The target is a YoeB-family toxin of a type II toxin-antitoxin system from Herbaspirillum.

Target sequence: MKLLLTPGAAEDLDFWQATDRPFAEKICRILRKLKHGQPLPGHQITQLPLNLHGLNAVRVSAEHRIVFERLRDDIIVHQCRFHI

Starting antibody Fv, numbered sequentially along each chain: VH: QVQLVQSGAEVKKPGASVKVSCKASGYTSTSNSVSWVRQAPGQGIEWMGWINRELDVTNYAQKVQGRVTMTTDRSTSTAYMDLRSLRSDDTAVYYCARQIFSSSSSSNHYYGEAVWGQGTTVTVSS VL: DVVMTQSPLSLPVTLGQPASISCRSSQSLASLLNGHPLNWFQQRPGQSPRRLIYKVSIRASGVPDRFSGSGSGTDFTLKISRVEAEDVGFYYCMQDLPVTITFGGGTKVEIK

All structures and binding effects described here are model predictions, and experiments could show otherwise.

## Variant 1: heavy-chain Glu54

The swap is heavy-chain Glu54 to His, in CDR-H2. The glutamate lies against target Gln17 and Cys28, forms salt bridges with target Arg21 and Arg32, and hydrogen-bonds to Arg32 through the backbone. Predicted binding is essentially unchanged, so the starting design remains the running best. Histidine keeps the packing but none of the arginine contacts, which suggests that the salt bridges are dispensable.

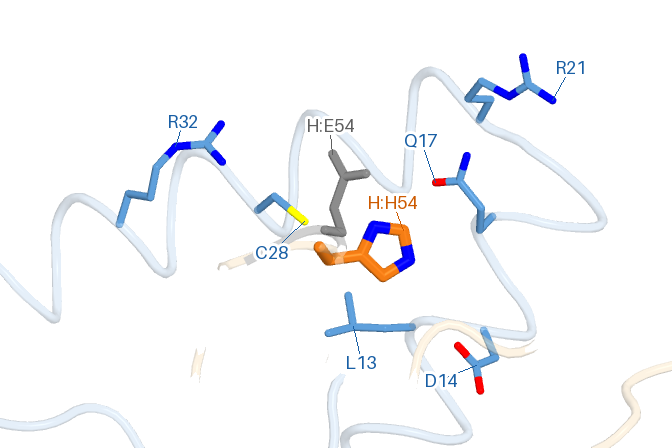
Heavy-chain Glu54 to His near target Gln17, Arg21, Cys28 and Arg32, with the old side chain gray, the new one orange and target residues blue. Throughout, dashed lines are the polar contacts of just the one model drawn; the text follows the consensus of the predictions, so the two can differ.

## Variant 2: heavy-chain Asn59

Heavy-chain Asn59 to Glu alters a CDR-H2 residue that rests on target Leu4 and hydrogen-bonds to the backbone of target Leu5. The swap is predicted to impair binding and is dropped. The variant cannot be placed reliably, but a longer, charged side chain plausibly fails to meet the target's strand as the short amide does.

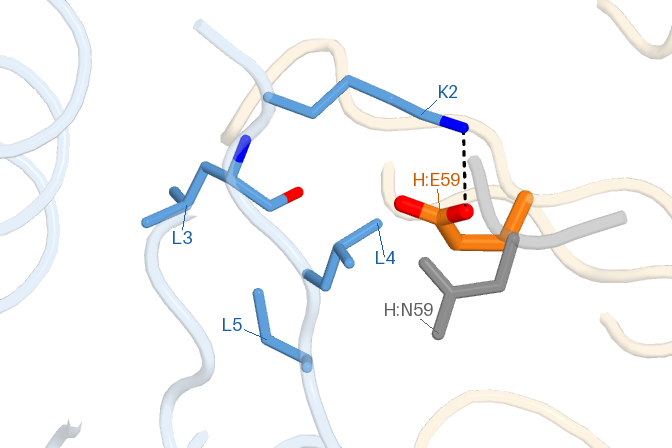
Heavy-chain Asn59 to Glu beside target Leu4 and Leu5.

## Variant 3: heavy-chain Ser31 and Ser33

Two CDR-H1 swaps come together, heavy-chain Ser31 to Thr and Ser33 to Asn. Ser31 hydrogen-bonds to target Asp14, while Ser33 only grazes target Ala10 and Asp14. The pair leaves predicted binding about level and is not kept. Thr31 loses the bond to Asp14, whereas Asn33 packs against Ala10 and bonds to its backbone, so gain and loss may cancel.

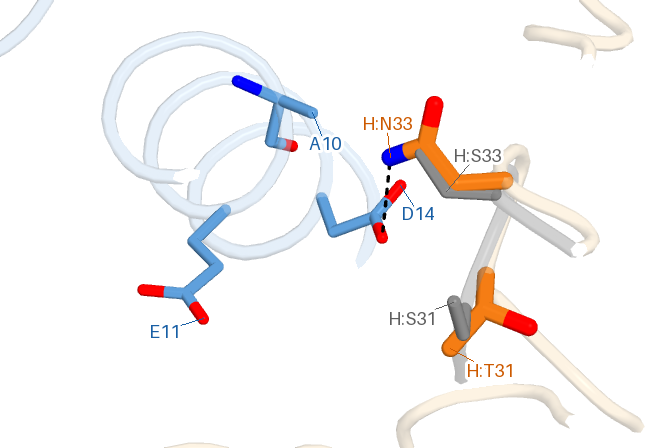
Heavy-chain Ser31 to Thr and Ser33 to Asn near target Ala10, Glu11 and Asp14.

## Variant 4: light-chain Leu32

Light-chain Leu32 to Ile changes a CDR-L1 residue that leans on target Leu52. No appreciable change in binding is predicted, and the running best stands. The variant's placement is uncertain, so its contacts offer no explanation, although the two side chains are alike in size and hydrophobicity.

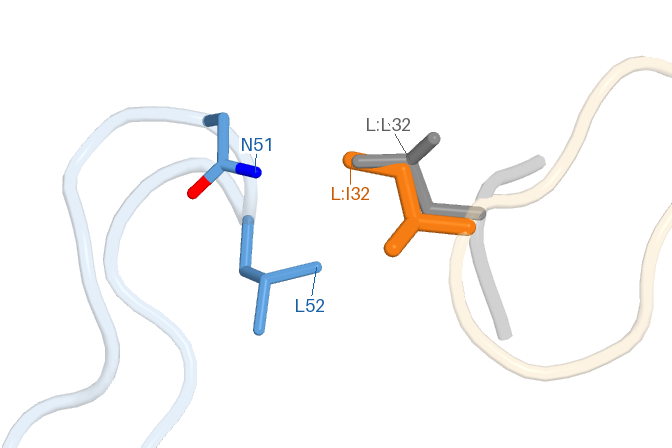
Light-chain Leu32 to Ile beside target Asn51 and Leu52.

## Variant 5: heavy-chain Asn59 and light-chain Ile101

Heavy-chain Asn59 to Leu accompanies light-chain Ile101 to Phe. Asn59 bonds to the backbone of target Leu5, and Ile101, in CDR-L3, sits against target Pro7. This variant is predicted to bind more weakly and is set aside. No dependable structure emerges. Leucine cannot form the side-chain hydrogen bond, and phenylalanine may crowd Pro7; either could be responsible.

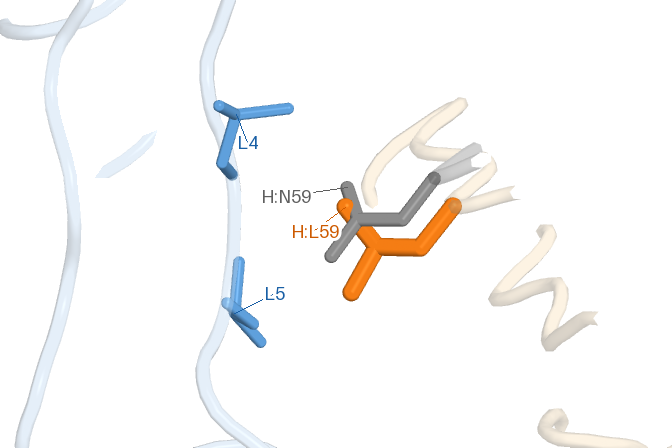
Heavy-chain Asn59 to Leu beside target Leu4 and Leu5.

## Variant 6: heavy-chain Ser31 and Phe101

The swaps are heavy-chain Ser31 to Gly and Phe101 to Arg. The serine bonds to target Asp14, and the phenylalanine, in CDR-H3, covers target Asp14 and Phe15. Together they are predicted to impair binding, and neither is retained. The binding mode is unresolved, but losing both a hydroxyl and an aromatic ring may loosen the hold on this helix, even though arginine could in principle pair with Asp14.

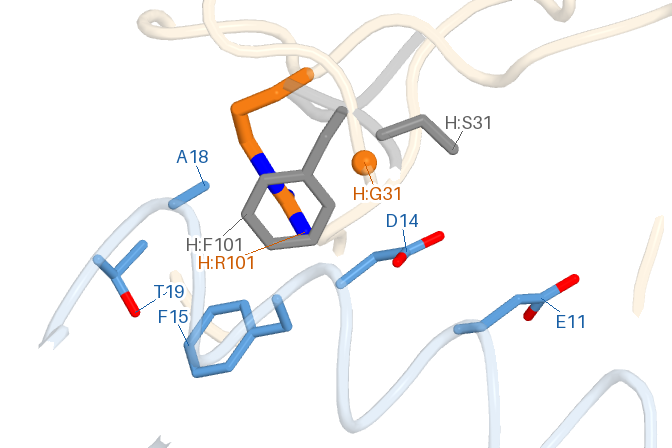
Heavy-chain Ser31 to Gly and Phe101 to Arg near target Glu11, Asp14 and Phe15.

## Variant 7: heavy-chain Val57 and Asn59

Heavy-chain Val57 to Leu is combined with heavy-chain Asn59 to Ser. Both face the target's first strand, Val57 touching Leu3 and Leu5, and Asn59 touching Leu4 and the Leu5 backbone. The variant is predicted to bind more weakly and is discarded. Its position on the target is uncertain. Serine may be too short for the backbone bond, in line with the earlier Asn59 replacements, though the swaps are not separated here.

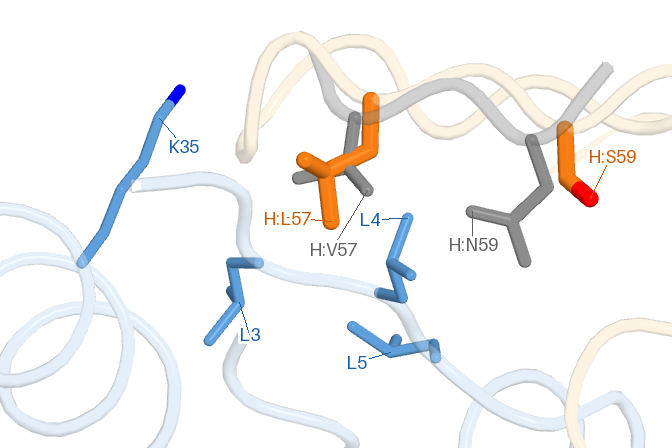
Heavy-chain Val57 to Leu and Asn59 to Ser along target Leu3, Leu4 and Leu5.

## Variant 8: heavy-chain Leu55

Heavy-chain Leu55 to Asp replaces a CDR-H2 side chain nestled among target Leu5, Leu13, Cys28 and Leu31. The swap is predicted to impair binding, so the leucine stays. Although no reliable complex is obtained, the likely cost is that of removing nonpolar packing and putting a charge in a hydrophobic pocket.

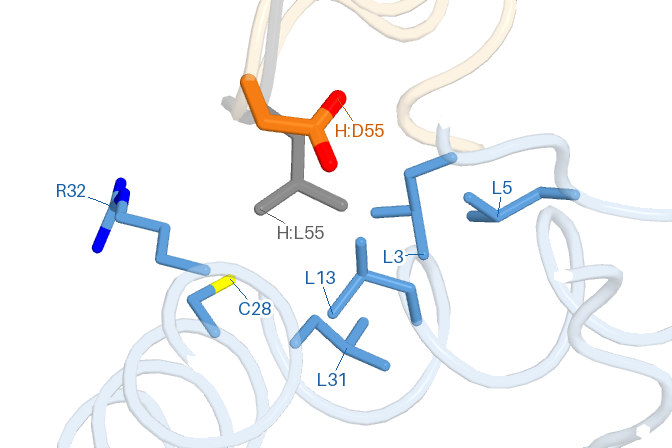
Heavy-chain Leu55 to Asp, overlaid on the earlier design's pose, among target Leu5, Leu13, Cys28 and Leu31.

## Variant 9: heavy-chain Glu54

The swap is heavy-chain Glu54 to Met, at the residue that touches target Gln17 and Cys28 and pairs with target Arg21 and Arg32. The variant is predicted to bind much more tightly and becomes the running best.

Methionine gives up the salt bridges but keeps the packing and the backbone hydrogen bond to Arg32. Elsewhere, heavy-chain Asn32 bonds to target Asp14, heavy-chain Asn52 meets target Leu5, and heavy-chain Tyr110 meets target Glu11. Histidine also removed the charge and brought the same Asn32 and Asn52 contacts without predicted benefit. The advantage therefore probably lies in a flexible, nonpolar side chain that fits beside the hydrophobic pocket while preserving the backbone bond.

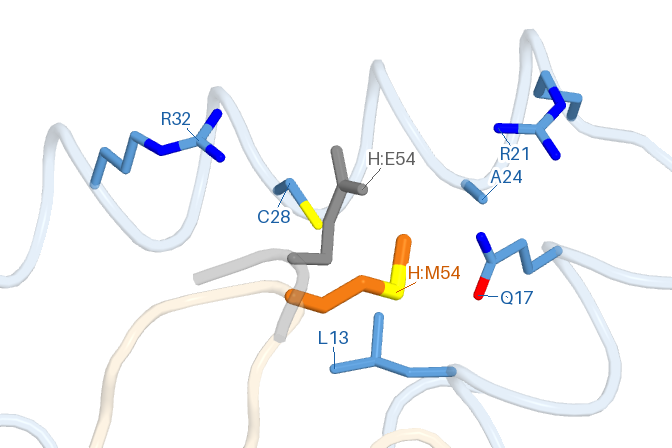
Heavy-chain Glu54 to Met near target Leu13, Gln17, Cys28 and Arg32.

## Variant 10: heavy-chain Thr58 and light-chain Leu33

Heavy-chain Thr58 to Asp is paired with light-chain Leu33 to Glu. Thr58, in CDR-H2, brushes target Lys2 and Leu4, while Leu33, in CDR-L1, lies on target Leu55, His78 and Ile84. The pair is predicted to impair binding severely and is dropped. The variant has no trustworthy placement. Lost nonpolar packing at light-chain position 33 may contribute, but the new aspartate or the combined charge could matter as much.

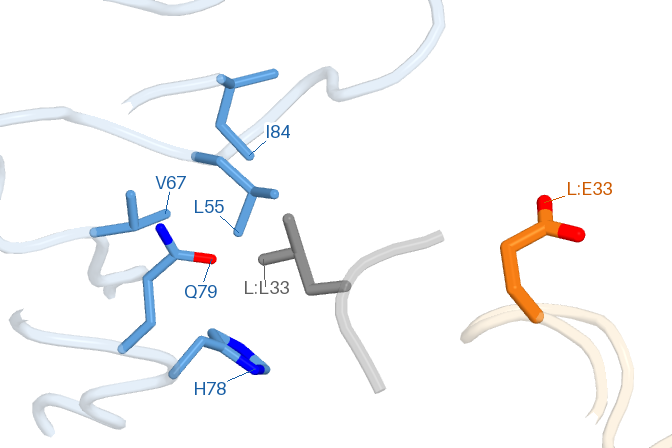
Light-chain Leu33 to Glu, overlaid on the earlier design's pose, near target Leu55, His78 and Ile84.

## Variant 11: heavy-chain Phe101 and light-chain Asn34

The swaps are heavy-chain Phe101 to Tyr and light-chain Asn34 to His. Phe101 contacts target Asp14, Phe15 and Ala18, and Asn34, in CDR-L1, only skims target Thr6, Gly8 and His78. They are predicted to improve binding, and both enter the running best. Tyr101 stays against Asp14 and adds a hydrogen bond to it, while leaving Phe15 and Ala18. His34 packs against Thr6 and His78 and hydrogen-bonds to the latter. Either ring, combining packing with a polar contact, could account for the gain.

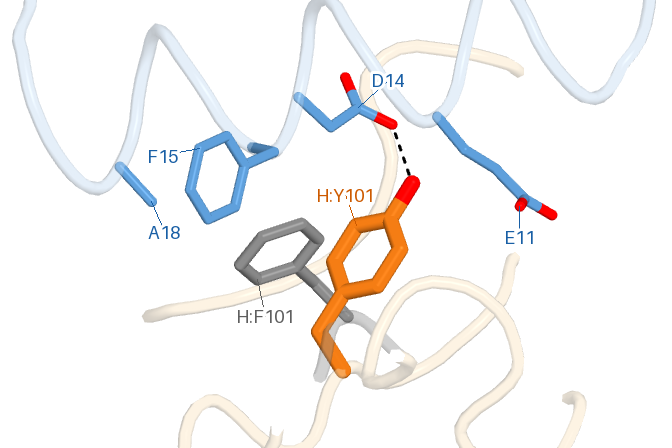
Heavy-chain Phe101 to Tyr near target Asp14, Phe15 and Ala18.

## Variant 12: light-chain Leu33 and Asp96

Light-chain Leu33 to Asp comes with light-chain Asp96 to Phe. Leu33 contacts target Leu55, His78 and Ile84, and Asp96, in CDR-L3, contacts target Pro7. Predicted binding holds about steady, and the running best is unchanged. Asp33 moves to target Gly8 and bonds to its backbone, Phe96 stays on Pro7, and light-chain His34 loses Thr6 and His78. An acid at position 33 thus appears tolerable here, perhaps because it finds a polar partner away from the hydrophobic patch.

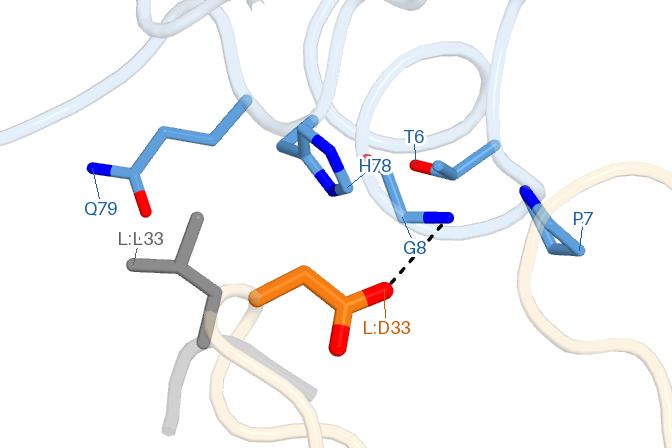
Light-chain Leu33 to Asp, with the old binder overlaid on the new pose, near target Pro7, Gly8 and His78.

## Variant 13: heavy-chain Ser33 and Gln99

Heavy-chain Ser33 to Trp joins heavy-chain Gln99 to Gly. Ser33 makes slight contact with target Ala10, as does Gln99, in CDR-H3, with target Glu11. The variant is predicted to bind far more weakly and is not kept. Trp33 gains little contact despite its bulk, and Gly99 has no lasting contact. Hydrogen bonds from heavy-chain Asn32 to target Gln17 and from heavy-chain Tyr101 to target Asp14 disappear, suggesting that one or both swaps unsettle the neighboring loops.

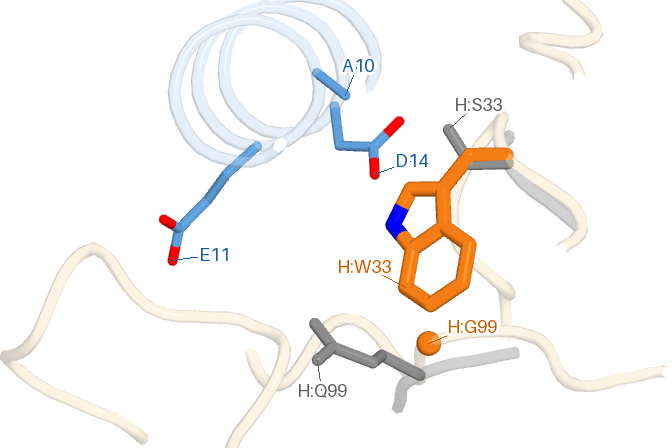
Heavy-chain Ser33 to Trp and Gln99 to Gly near target Ala10, Glu11 and Asp14.

## Variant 14: light-chain Leu33 and Pro98

The swaps are light-chain Leu33 to Phe and Pro98 to Gln. Leu33 rests on target Leu55, His78 and Ile84, and Pro98, in CDR-L3, on target Thr6 and His78. This variant is predicted to bind more tightly and takes over as the running best.

Phe33 keeps the leucine's partners and extends to target Val67 and Gln79, while Gln98 only grazes target Pro7. Light-chain Val99 and Ile101 pick up Thr6 and Pro7, respectively, as light-chain His34 lets go of Thr6 and His78. Fuller coverage of the largely nonpolar patch is a plausible cause, although a rearranged CDR-L3 may share the credit.

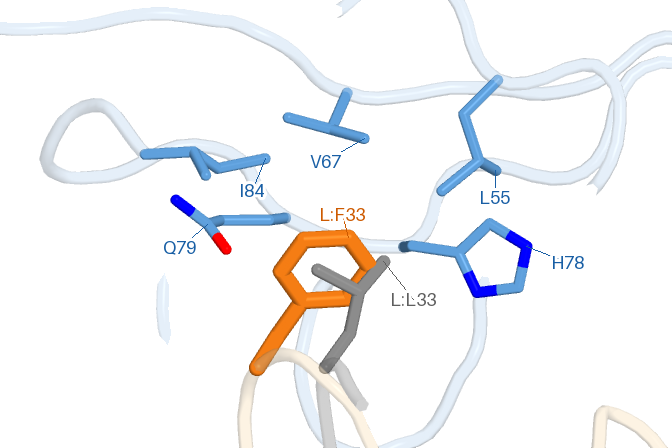
Light-chain Leu33 to Phe against target Leu55, Val67, His78, Gln79 and Ile84.

## Variant 15: heavy-chain Asn32 and Asn52

Heavy-chain Asn32 to Gly is combined with heavy-chain Asn52 to Ala. Asn32, in CDR-H1, hydrogen-bonds to target Asp14 and Gln17, and Asn52, in CDR-H2, touches target Leu5. The pair is predicted to impair binding, so both asparagines remain. Gly32 has only a backbone bond to Gln17, and Ala52 no longer holds a target contact. New contacts by neighboring residues apparently fail to make up for the missing amides.

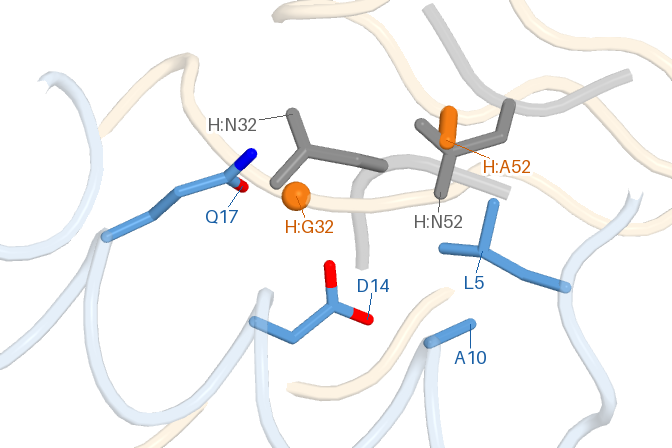
Heavy-chain Asn32 to Gly and Asn52 to Ala near target Leu5, Asp14 and Gln17.

## Variant 16: heavy-chain Val57 and light-chain Leu32

Heavy-chain Val57 to Leu accompanies light-chain Leu32 to Ile. Val57 lies on target Leu3 and Leu5, while Leu32 now just brushes target Leu55. Binding is predicted to stay much the same, and neither swap is adopted. Leu57 keeps both partners and Ile32 reaches target Leu52, though heavy-chain Asn52 loses target Leu5. The apparent tolerance of Leu57 points toward heavy-chain Asn59 to Ser as the likelier problem in variant 7.

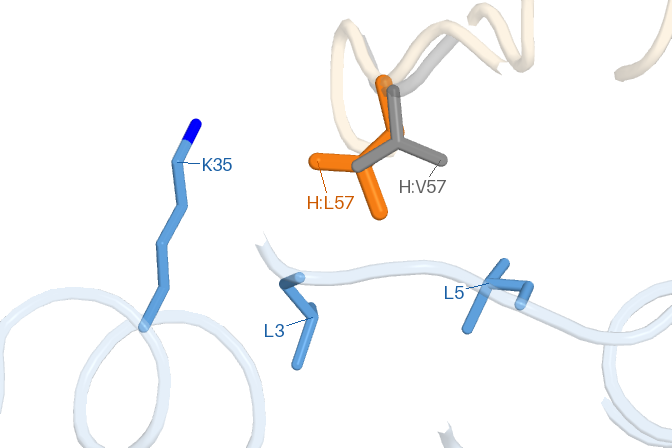
Heavy-chain Val57 to Leu beside target Leu3 and Leu5.

## Variant 17: heavy-chain Ser33 and Tyr101

The swaps are heavy-chain Ser33 to Val and Tyr101 to Phe. Ser33 skims target Ala10, and Tyr101 both packs against and hydrogen-bonds to target Asp14. Predicted binding shows no clear shift, leaving the running best in place. Val33 remains marginal, and Phe101 keeps the packing without the bond, while heavy-chain Ser31 gains a bond to Asp14. The tyrosine hydroxyl thus seems nonessential, possibly because the serine compensates.

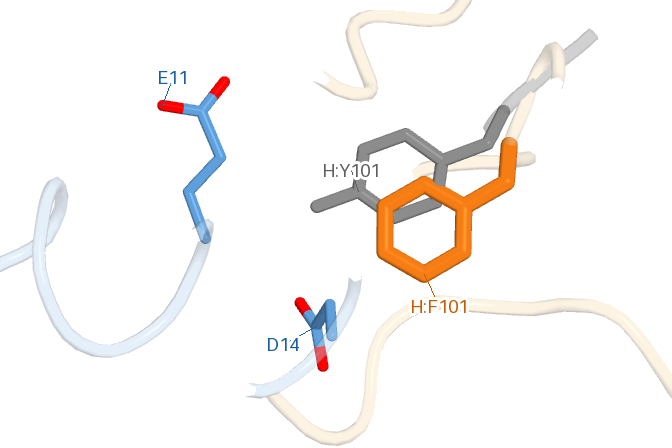
Heavy-chain Tyr101 to Phe near target Glu11 and Asp14.

## Overall best design

Variant 14 is the overall best and is predicted to bind much more tightly than the starting design, with moderate confidence in its modelled interface. It carries heavy-chain Glu54 to Met and Phe101 to Tyr, and light-chain Leu33 to Phe, Asn34 to His and Pro98 to Gln.

Final sequence: VH: QVQLVQSGAEVKKPGASVKVSCKASGYTSTSNSVSWVRQAPGQGIEWMGWINRMLDVTNYAQKVQGRVTMTTDRSTSTAYMDLRSLRSDDTAVYYCARQIYSSSSSSNHYYGEAVWGQGTTVTVSS VL: DVVMTQSPLSLPVTLGQPASISCRSSQSLASLFHGHPLNWFQQRPGQSPRRLIYKVSIRASGVPDRFSGSGSGTDFTLKISRVEAEDVGFYYCMQDLQVTITFGGGTKVEIK

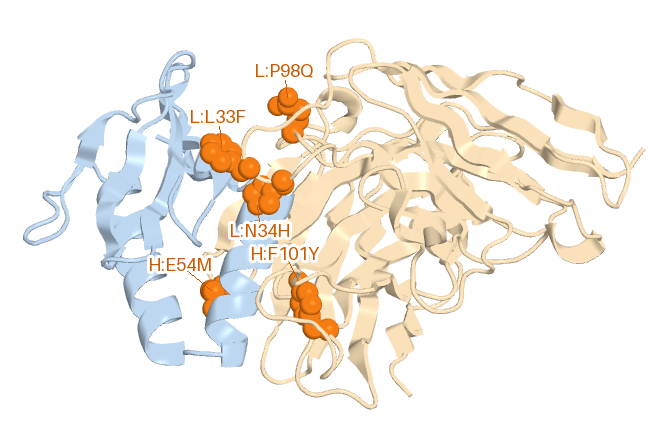
The whole final complex, with the target pale blue, the binder pale orange and side chains that differ from the start as orange spheres.

## What the predictions favor

The predictions favor nonpolar side chains around target Leu5, Leu13, Cys28 and Leu31, notably heavy-chain Leu55 and Met54. Methionine gives the only predicted gain traceable to a single swap, despite forfeiting the salt bridges. Along the target's first strand, they favor valine or leucine at heavy-chain position 57 and asparagine at 59, bonded to the Leu5 backbone.

The target helix bearing Asp14 and Gln17 appears to suit hydrogen-bonding groups such as heavy-chain Asn32, together with an aromatic ring at heavy-chain position 101. The patch around target Leu55, Val67 and Ile84 accommodates phenylalanine at light-chain position 33, although its predicted benefit is seen only alongside light-chain Gln98.

The changes to avoid are aspartate at heavy-chain position 55 and replacement of heavy-chain Asn59. On paired evidence only, the predictions also disfavor heavy-chain Gly31 with Arg101, Trp33 with Gly99, and Gly32 with Ala52, as well as heavy-chain Asp58 with light-chain Glu33.